Editing a nanobody against a DUF5666 domain-containing protein

The target was a DUF5666 domain-containing protein from unclassified Acidobacteriota: MKLRRSVVASLLTLMVLLPMSSQVGFAHHSRAHYGTEESTTKGVVVEYKWRNPHVYVVWAVKDETGKATQWVGEMASLTSMIADGMRKDSLKMGDEITVIAFPSKNAGSSEALIKKITKADGTVVVDNSRVPNIRQP

The starting nanobody, numbered sequentially rather than by an antibody scheme, was: DVQLQASGGGSVQAGGSLRLSCVASQNIDLFLAMGWYRQVPGSQRERVALIAFDRSGAAGSVEGRFTISRDNAKNSIYLQMNNLKPEDSAVYYCRALADTTYWGQGTQVTVSS

Modelled complex:
Amino acid sequence: MKLRRSVVASLLTLMVLLPMSSQVGFAHHSRAHYGTEESTTKGVVVEYKWRNPHVYVVWAVKDETGKATQWVGEMASLTSMIADGMRKDSLKMGDEITVIAFPSKNAGSSEALIKKITKADGTVVVDNSRVPNIRQP
Amino acid sequence: DVQLQASGGGSVQAGGSLRLSCVASQNIDLFLAMGWYRQVPGSQRERVALIAFDRSGAAGSVEGRFTISRDNAKNSIYLQMNNLKPEDSAVYYCRALADTTYWGQGTQVTVSS
């Protein structure tokens, strides 16, 4: 007596992997997304995205518990940032900086609108308070 | 206080490979960034590679040849150096950035032609 075990036909669940990353820059937010109170943080550059339509800076800081966290800072277009004196090589990963920014109104968000960046040596990378034509997001 | 112990340097012929290790005395999750710098006598320390969170980057002179990695369980970072060239000869220093900068004592890499 030959016993044949039936092979259970497995339904191949096609898992459609959504694109793992947006290849278009960071999401742009309106100015109303950000608060009106300034936040000053001291930290280190993690990433400097020098591209249109918006320049972004990612920097690491210590939070109030001493834990390392990172912020994503939105800036204006390349044309606007060049007019403010920024260039492709103005920042690099590992630069120690002080950032003045307007944090997102969303509780728990680490997104901000950058106003000013200064390097540890005192170099002012950008100061939006000196450039009145910086557009609202 | 943070102590960084760098190791893995040595002599190698051009085209060879080395792997540097840096062990921290504290949990490296507390650092903003860690990385490798190098120095030849008479020059300033040059950034080689940095790692922070899920991002890393290397200097253009070593891009594609050197890879930085991190192992939080071992409180360590590593520098895999492939296709070494005589101009890569230097003392390599581990750096950790927290409330201030911490440096290891360095490890010598010598690449002969």
């Amino acid at each position: 007596m030959k016993l044949r075990r039936s092979v259970v036909a497995s339904l191949l669940t096609l898992m459609v992997l959504l694109p793992m990353s947006s290849q278009v820059g960071f999401a742009h937010h309106s100015r109303a997304h950000y608060g009106t109170e300034e936040s000053t943080t001291k930290g280190v550059v993690v990433e400097y995205k020098w591209r249109n339509p918006h320049v972004y800076v990612v920097w690491a800081v210590k939070d109030e518990t001493g834990k390392a966290t990172q912020w994503v800072g939105e800036m204006a277009s390349l044309t606007s940032m060049i007019a403010d004196g920024m260039r492709k090589d103005s920042l690099k990963m590992g630069d120690e900086i002080t950032v003045i920014a307007f944090p997102s109104k969303n509780a728990g968000s680490s997104e901000a609108l950058i106003k000013k960046i200064t390097k540890a040596d005192g170099t002012v990378v950008v100061d939006n308070s000196r450039v009145p034509n910086i557009r609202q997001p | 206080d943070v102590q960084l112990q760098a190791s893995g340097g040595g002599s190698v012929q051009a085209g060879g490979s080395l792997r540097l290790s840096c062990v921290a005395s504290q949990n490296i999750d507390l650092f903003l960034a860690m990385g490798w710098y190098r120095q030849v006598p008479g020059s300033q320390r040059e950034r080689v590679a940095l790692i922070a969170f899920d991002r890393s980057g290397a200097a253009g002179s070593v891009e594609g040849r050197f890879t930085i990695s991190r192992d939080n369980a071992k409180n360590s970072i590593y520098l895999q150096m492939n296709n070494l060239k005589p101009e890569d000869s230097a003392v390599y220093y581990c750096r950790a950035l927290a409330d201030t900068t911490y440096w290891g004592q360095g490890t010598q890499v010598t690449v002969s032609s």

All structures and binding outcomes described here were predicted by computer, and none was measured.

The first candidate paired L50→V with S56→E in the binder's CDR2, and predicted affinity was essentially unchanged. Leucine had rested against target M93, and valine kept that contact while also meeting G94. Position 56 only grazed M93 with either side chain, and binder A33 gained a contact with target V44. A smaller branched hydrophobe appeared adequate at position 50, but the starting design remained the current lead.

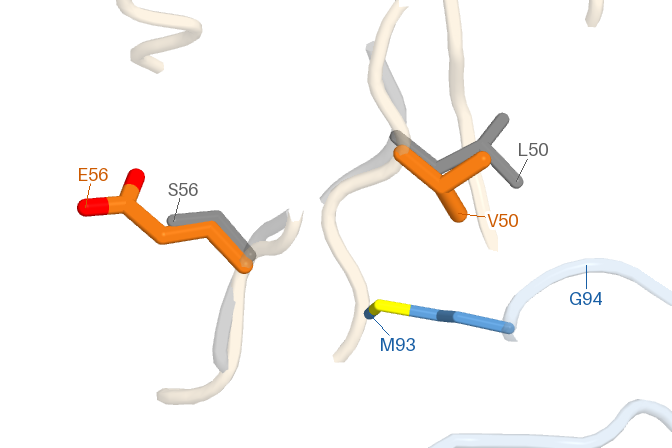
Binder edits L50→V and S56→E beside target M93 and G94, with old side chains in gray, new ones in orange and target residues in blue. Dashes in these pictures mark polar contacts in a single prediction; some don't hold up in repeat predictions, and the text doesn't count them.

With R55→Y, also in CDR2, the modelled interface deteriorated sharply. Arginine had lain against target V46 and E47, forming a salt bridge with E47 and a hydrogen bond to Q70. The tyrosine candidate could not be placed reliably on the target. A neutral ring cannot form a salt bridge, so the loss of positive charge opposite E47 was a plausible cause.

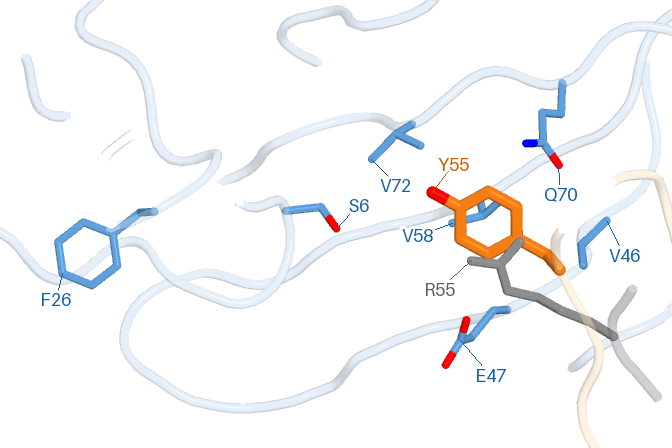
Binder edit R55→Y among target V46, E47, V58 and Q70.

A candidate carrying L32→A in CDR1 and T101→S in CDR3 was predicted to bind worse. Leucine had covered target V44, A60, V61, K62 and A68, whereas alanine reached only A60. Position 101 stayed marginal, which pointed to the lost packing as the likelier cause. Elsewhere, binder R55 stopped packing against target E47, and binder R47 met target G94 and formed a salt bridge with target D95, while nearing the like charge of K92.

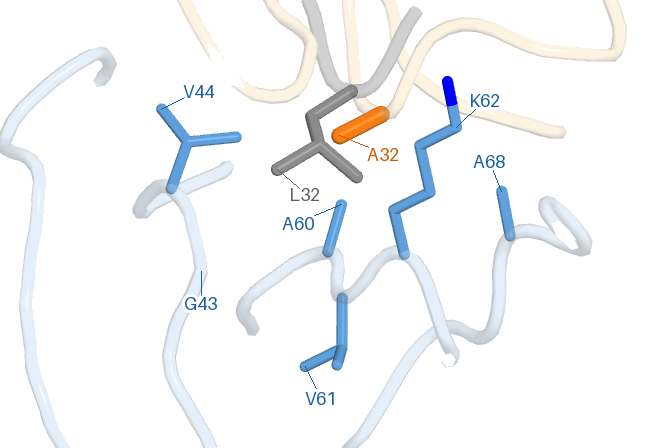
Binder edit L32→A facing target V44, A60, V61, K62 and A68.

When F53→M in CDR2 was combined with D99→N in CDR3, predicted affinity fell steeply. The phenylalanine ring had spanned target A60, A68, T69 and Q70, while binder D99 only brushed target K62. No dependable binding arrangement emerged afterward. Flexible methionine may have been a poor substitute for a broad, rigid ring, although the two edits were not separated.

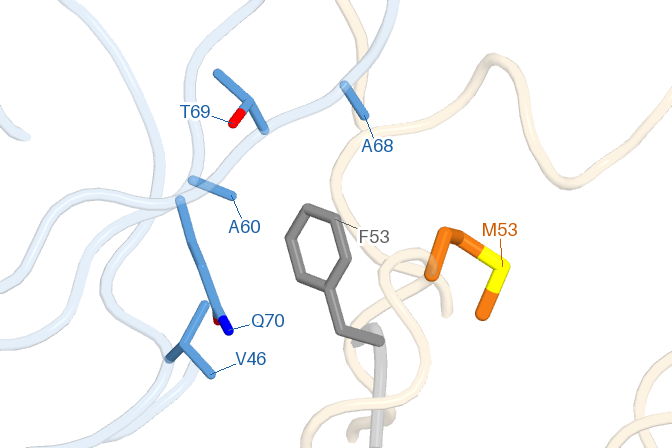
Binder edit F53→M, overlaid on the earlier pose, with target V46, A60, A68, T69 and Q70.

The edits L50→S, G57→Q and D99→E together gave a candidate far inferior by the score. Its position on the target was uncertain, leaving only the old contacts as a guide. Binder G57 and D99 had been peripheral, but L50 had lain against target M93. A small polar serine would be expected to cover that nonpolar side chain poorly.

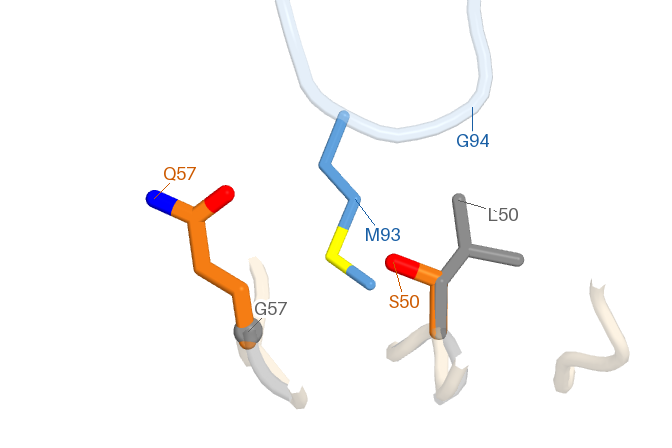
Binder edits L50→S and G57→Q, overlaid on the earlier pose, near target M93 and G94.

The single CDR1 edit D29→W lowered predicted affinity. Aspartate and tryptophan each made only glancing contact with target A68. The edit removed a negative charge and added a large ring without gaining any packing, but the contacts themselves did not explain the decline.

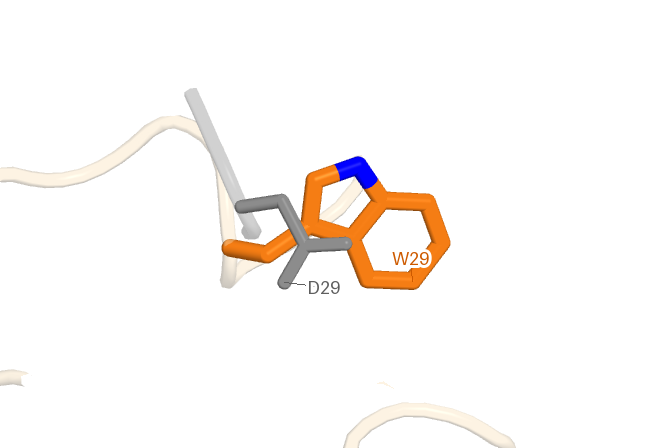
Binder edit D29→W, with no target residue near enough to be drawn.

Next came L50→Y with S56→W, and the nanobody was predicted to bind much worse. Both original residues had faced target M93, leucine closely and serine loosely, and the edited nanobody had no well-defined placement. Two large aromatic groups may have been more than this part of the interface could accommodate.

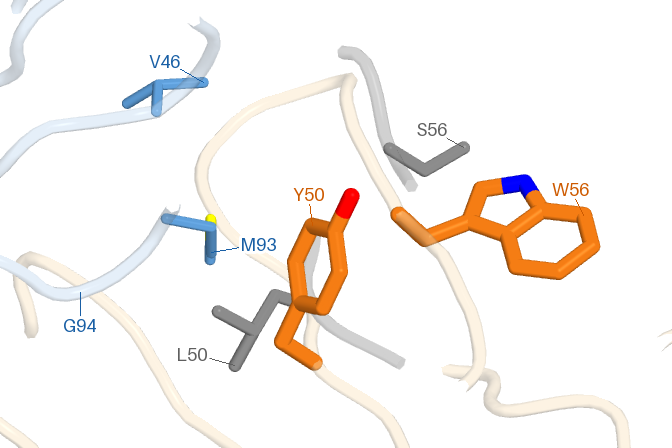
Binder edits L50→Y and S56→W beside target V46, M93 and G94.

Pairing L50→R with the CDR3 edit L97→F caused a large deterioration in the modelled interface. The two leucines had made nonpolar contacts with target M93 and V44, respectively, and no trustworthy complex was obtained without them. Arginine would bring a charge to the methionine and phenylalanine extra bulk to the valine. Either could have been responsible.

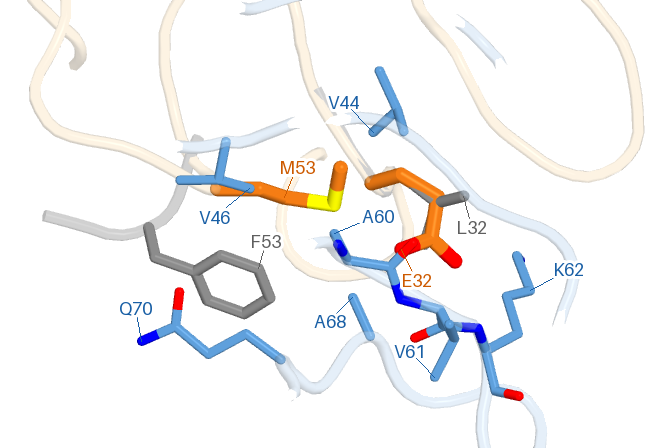
Binder edit L97→F near target G43, V44 and E96.

With L32→E, I51→F and F53→M, predicted affinity fell far below that of the current lead. Binder I51 had scarcely reached target M93, but L32 and F53 had jointly covered the patch around target A60 and A68. The new contacts could not be assigned with confidence. Placing a carboxylate on that largely nonpolar surface while removing the adjacent ring probably undermined the packing.

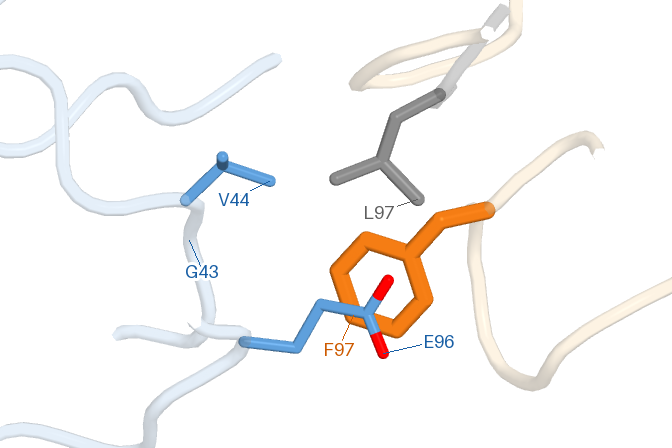
Binder edits L32→E and F53→M, overlaid on the earlier pose, with target V44, V46, A60, A68 and Q70.

The CDR2 edit A52→N, made alone, was greatly inferior by the score. The alanine methyl group had sat against target V46, and with asparagine the nanobody found no convincing fit. This suggested a tight, nonpolar site with little room for a larger side chain whose amide needs hydrogen-bonding partners.

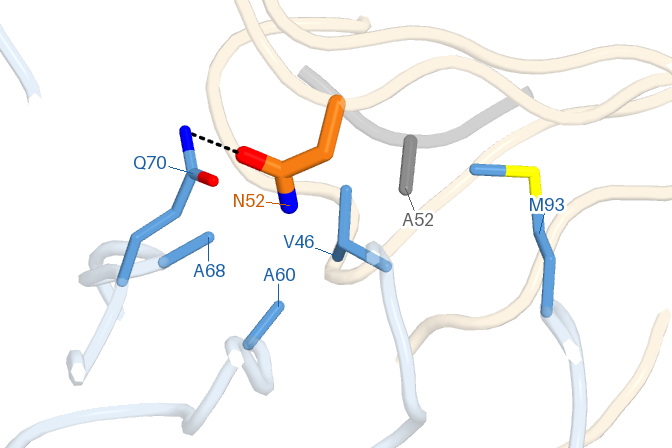
Binder edit A52→N among target V46, A60, Q70 and M93.

A candidate with L50→I and the CDR3 edit A98→G was predicted to bind about as well as the current lead, and was not adopted. Isoleucine preserved the contact with target M93, and position 98 remained at the fringe of target K62. Like valine before it, isoleucine suggested that aliphatic character mattered more at position 50 than exact shape.

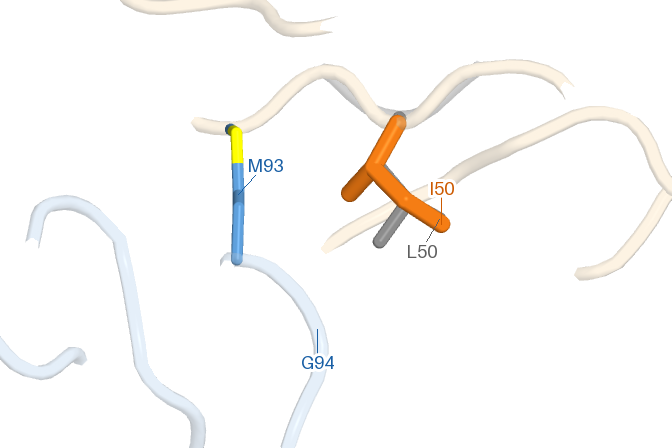
Binder edit L50→I beside target M93 and G94.

After F31→I, A98→Y and T101→K, the modelled interface deteriorated. Position 31 still only skimmed target A68, and binder K101 had no consistent partner. The new tyrosine settled against target V44, but binder L97 lost its own contact there, and the salt bridge from binder R95 to target E96 disappeared. The gain in CDR3 thus seemed to come at the expense of more useful interactions.

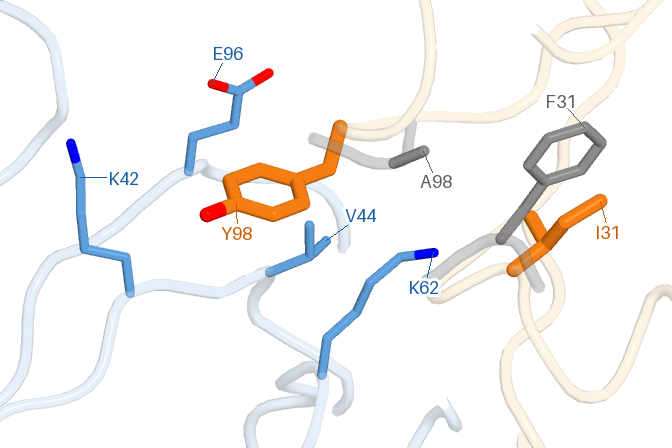
Binder edits A98→Y and F31→I with target K42, V44, K62 and E96.

With R55→K alone, predicted affinity rose. Lysine kept the packing against target V46 and the salt bridge with E47, though it lacked arginine's packing against E47 and hydrogen bond to Q70. Set beside the tyrosine result, this implied that positive charge mattered more than that hydrogen bond. The contacts did not reveal why lysine was preferred. This candidate became the current lead, carrying K55 forward.

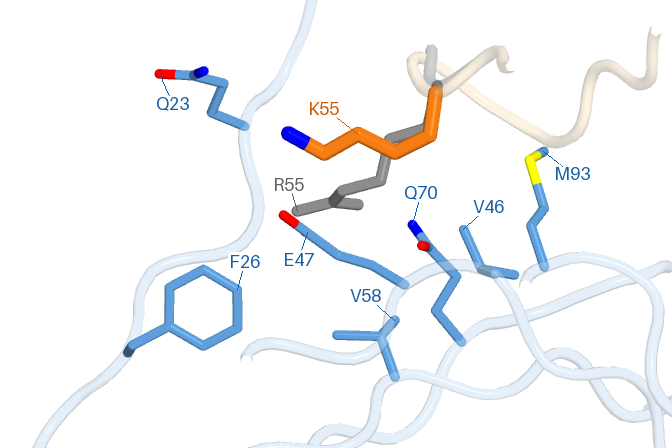
Binder edit R55→K among target V46, E47, V58 and Q70.

The combination of D29→N, A33→F and K55→R was predicted to bind far worse than the current lead. There, binder D29 had shared a backbone hydrogen bond with target A68, A33 had just reached target V44, and K55 had paired with target E47. The candidate could not be positioned reliably. Arginine had been tolerated in the starting design, so the size of the loss more likely reflected the bulky ring at 33 or the lost charge at 29.

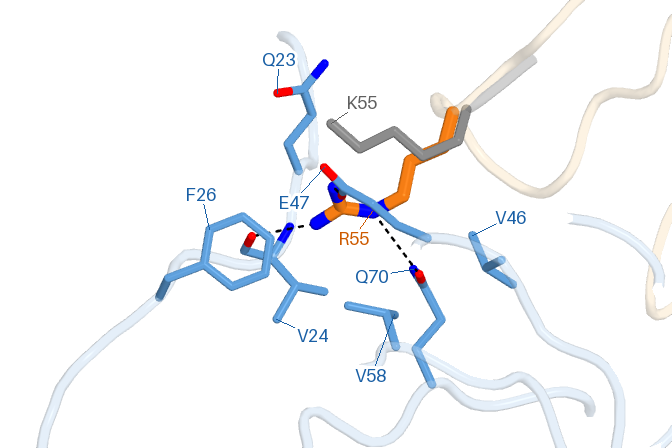
Binder edit K55→R with target F26, V46, E47 and Q70.

Introducing L50→Y, F53→G and D54→T made the modelled interface deteriorate severely. Binder L50 had contacted target M93, F53 had covered target V46, A60, A68, T69 and Q70, and D54 had only brushed target S21 to Q23. No credible arrangement replaced these contacts. Removing the ring at 53 was a likely cost, although tyrosine at 50 had also appeared in an earlier steep decline.

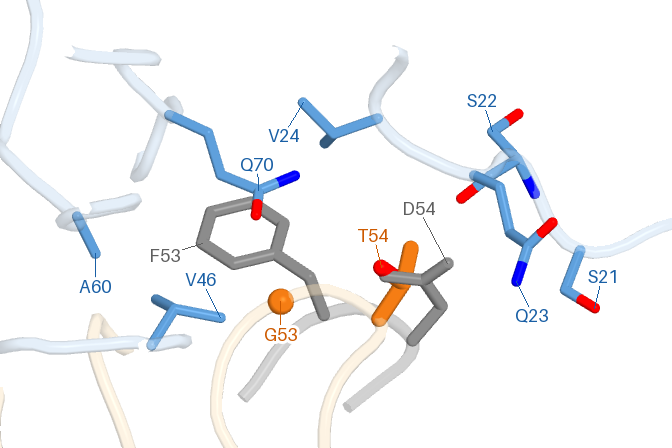
Binder edits F53→G and D54→T, overlaid on the earlier pose, near target S22, Q23, V46, A60 and Q70.

For D29→G with F53→E, the fall in predicted affinity was large. The binding geometry became uncertain. Glycine could in principle retain the backbone hydrogen bond to target A68, though it might loosen CDR1. Glutamate was the stronger suspect, because it would put a negative charge where the ring had covered nonpolar target V46, A60 and A68.

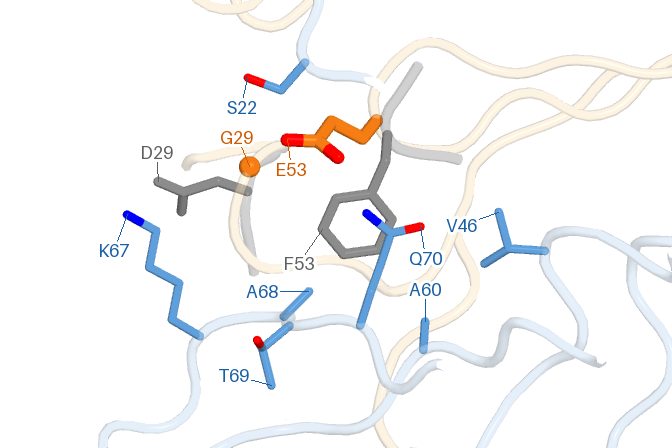
Binder edits F53→E and D29→G, overlaid on the earlier pose, with target V46, A60, K67, A68 and Q70.

The CDR1 edits L30→R and L32→F produced a candidate superior by the score. Phenylalanine kept leucine's contacts with target V44, A60, V61, K62 and A68 and extended to G43. Position 30 remained peripheral, with arginine grazing target K67 and A68 in addition to K62 and G66. Binder R95 lost its salt bridge to target E96, and binder L97 its packing there. Wider nonpolar coverage may have outweighed those losses, but neither edit was tested alone. Both joined K55 in the current lead.

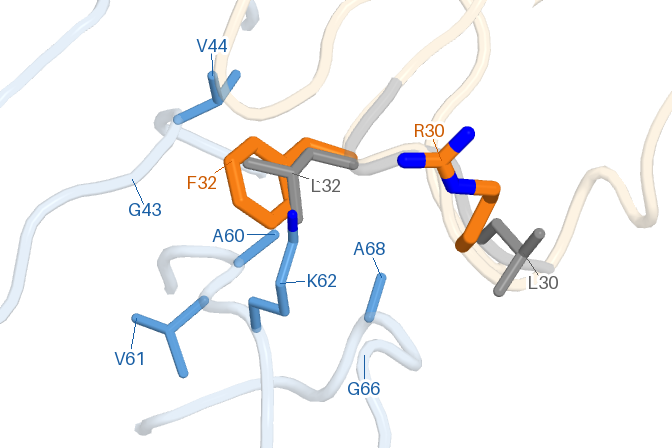
Binder edits L32→F and L30→R facing target G43, V44, A60, K62, G66 and A68.

With F32→L, A33→I and G57→S, the modelled interface improved. The restored leucine gave up target G43 and K62 but held V44, A60, V61 and A68. Isoleucine reached target V44 and M93, where alanine had made no lasting contact, while position 57 stayed at the edge of M93. Binder R95 and L97 regained their interactions with target E96. The added packing at 33 and the recovered salt bridge were plausible contributors, though their shares could not be separated. This candidate became the current lead.

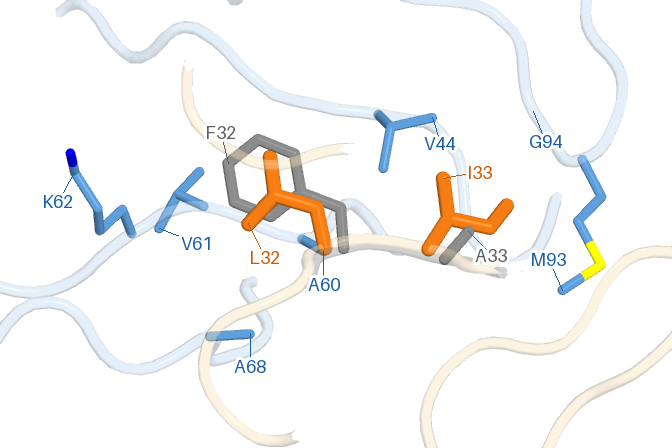
Binder edits F32→L and A33→I beside target V44, A60, V61, A68 and M93.

That design was the best overall and was predicted to bind far better than the starting nanobody. It retained L30→R, A33→I, R55→K and G57→S, giving this sequence: DVQLQASGGGSVQAGGSLRLSCVASQNIDRFLIMGWYRQVPGSQRERVALIAFDKSSAAGSVEGRFTISRDNAKNSIYLQMNNLKPEDSAVYYCRALADTTYWGQGTQVTVSS

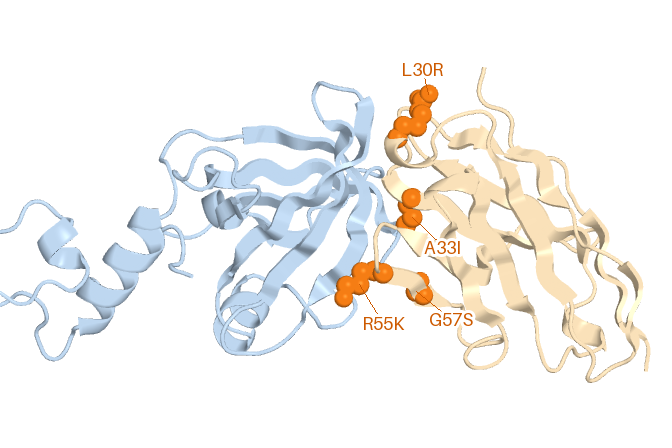
The final complex, with the target in pale blue, the binder in pale orange and the side chains that differ from the start as orange spheres.

The predictions favored a binder that covered the target's nonpolar strand surface at V44, V46, A60 and A68, together with the loop residue M93. On the binder, this meant leucine or phenylalanine at 32, a small alanine at 52, phenylalanine at 53, and leucine, isoleucine or valine at 50. Isoleucine at 33 extended that coverage in the best design. Around this core, the modelled charges were mostly complementary: binder K55 paired with target E47, binder R95 with target E96, binder D29 with target K67, and binder D99 with target K62. Binder L97 also lay against E96, while D29 and framework R47 made hydrogen bonds to the target backbone at A68 and M93, respectively. Lysine at 55 was the only improvement traced to a single edit.

The predictions most directly disfavored tyrosine at binder position 55, asparagine at 52 and, less strongly, tryptophan at 29. With less certainty, since the edits came in combinations, they also argued against replacing F53, placing alanine or glutamate at 32, using polar, charged or aromatic residues at 50, and adding rings at 33, 97 or 98.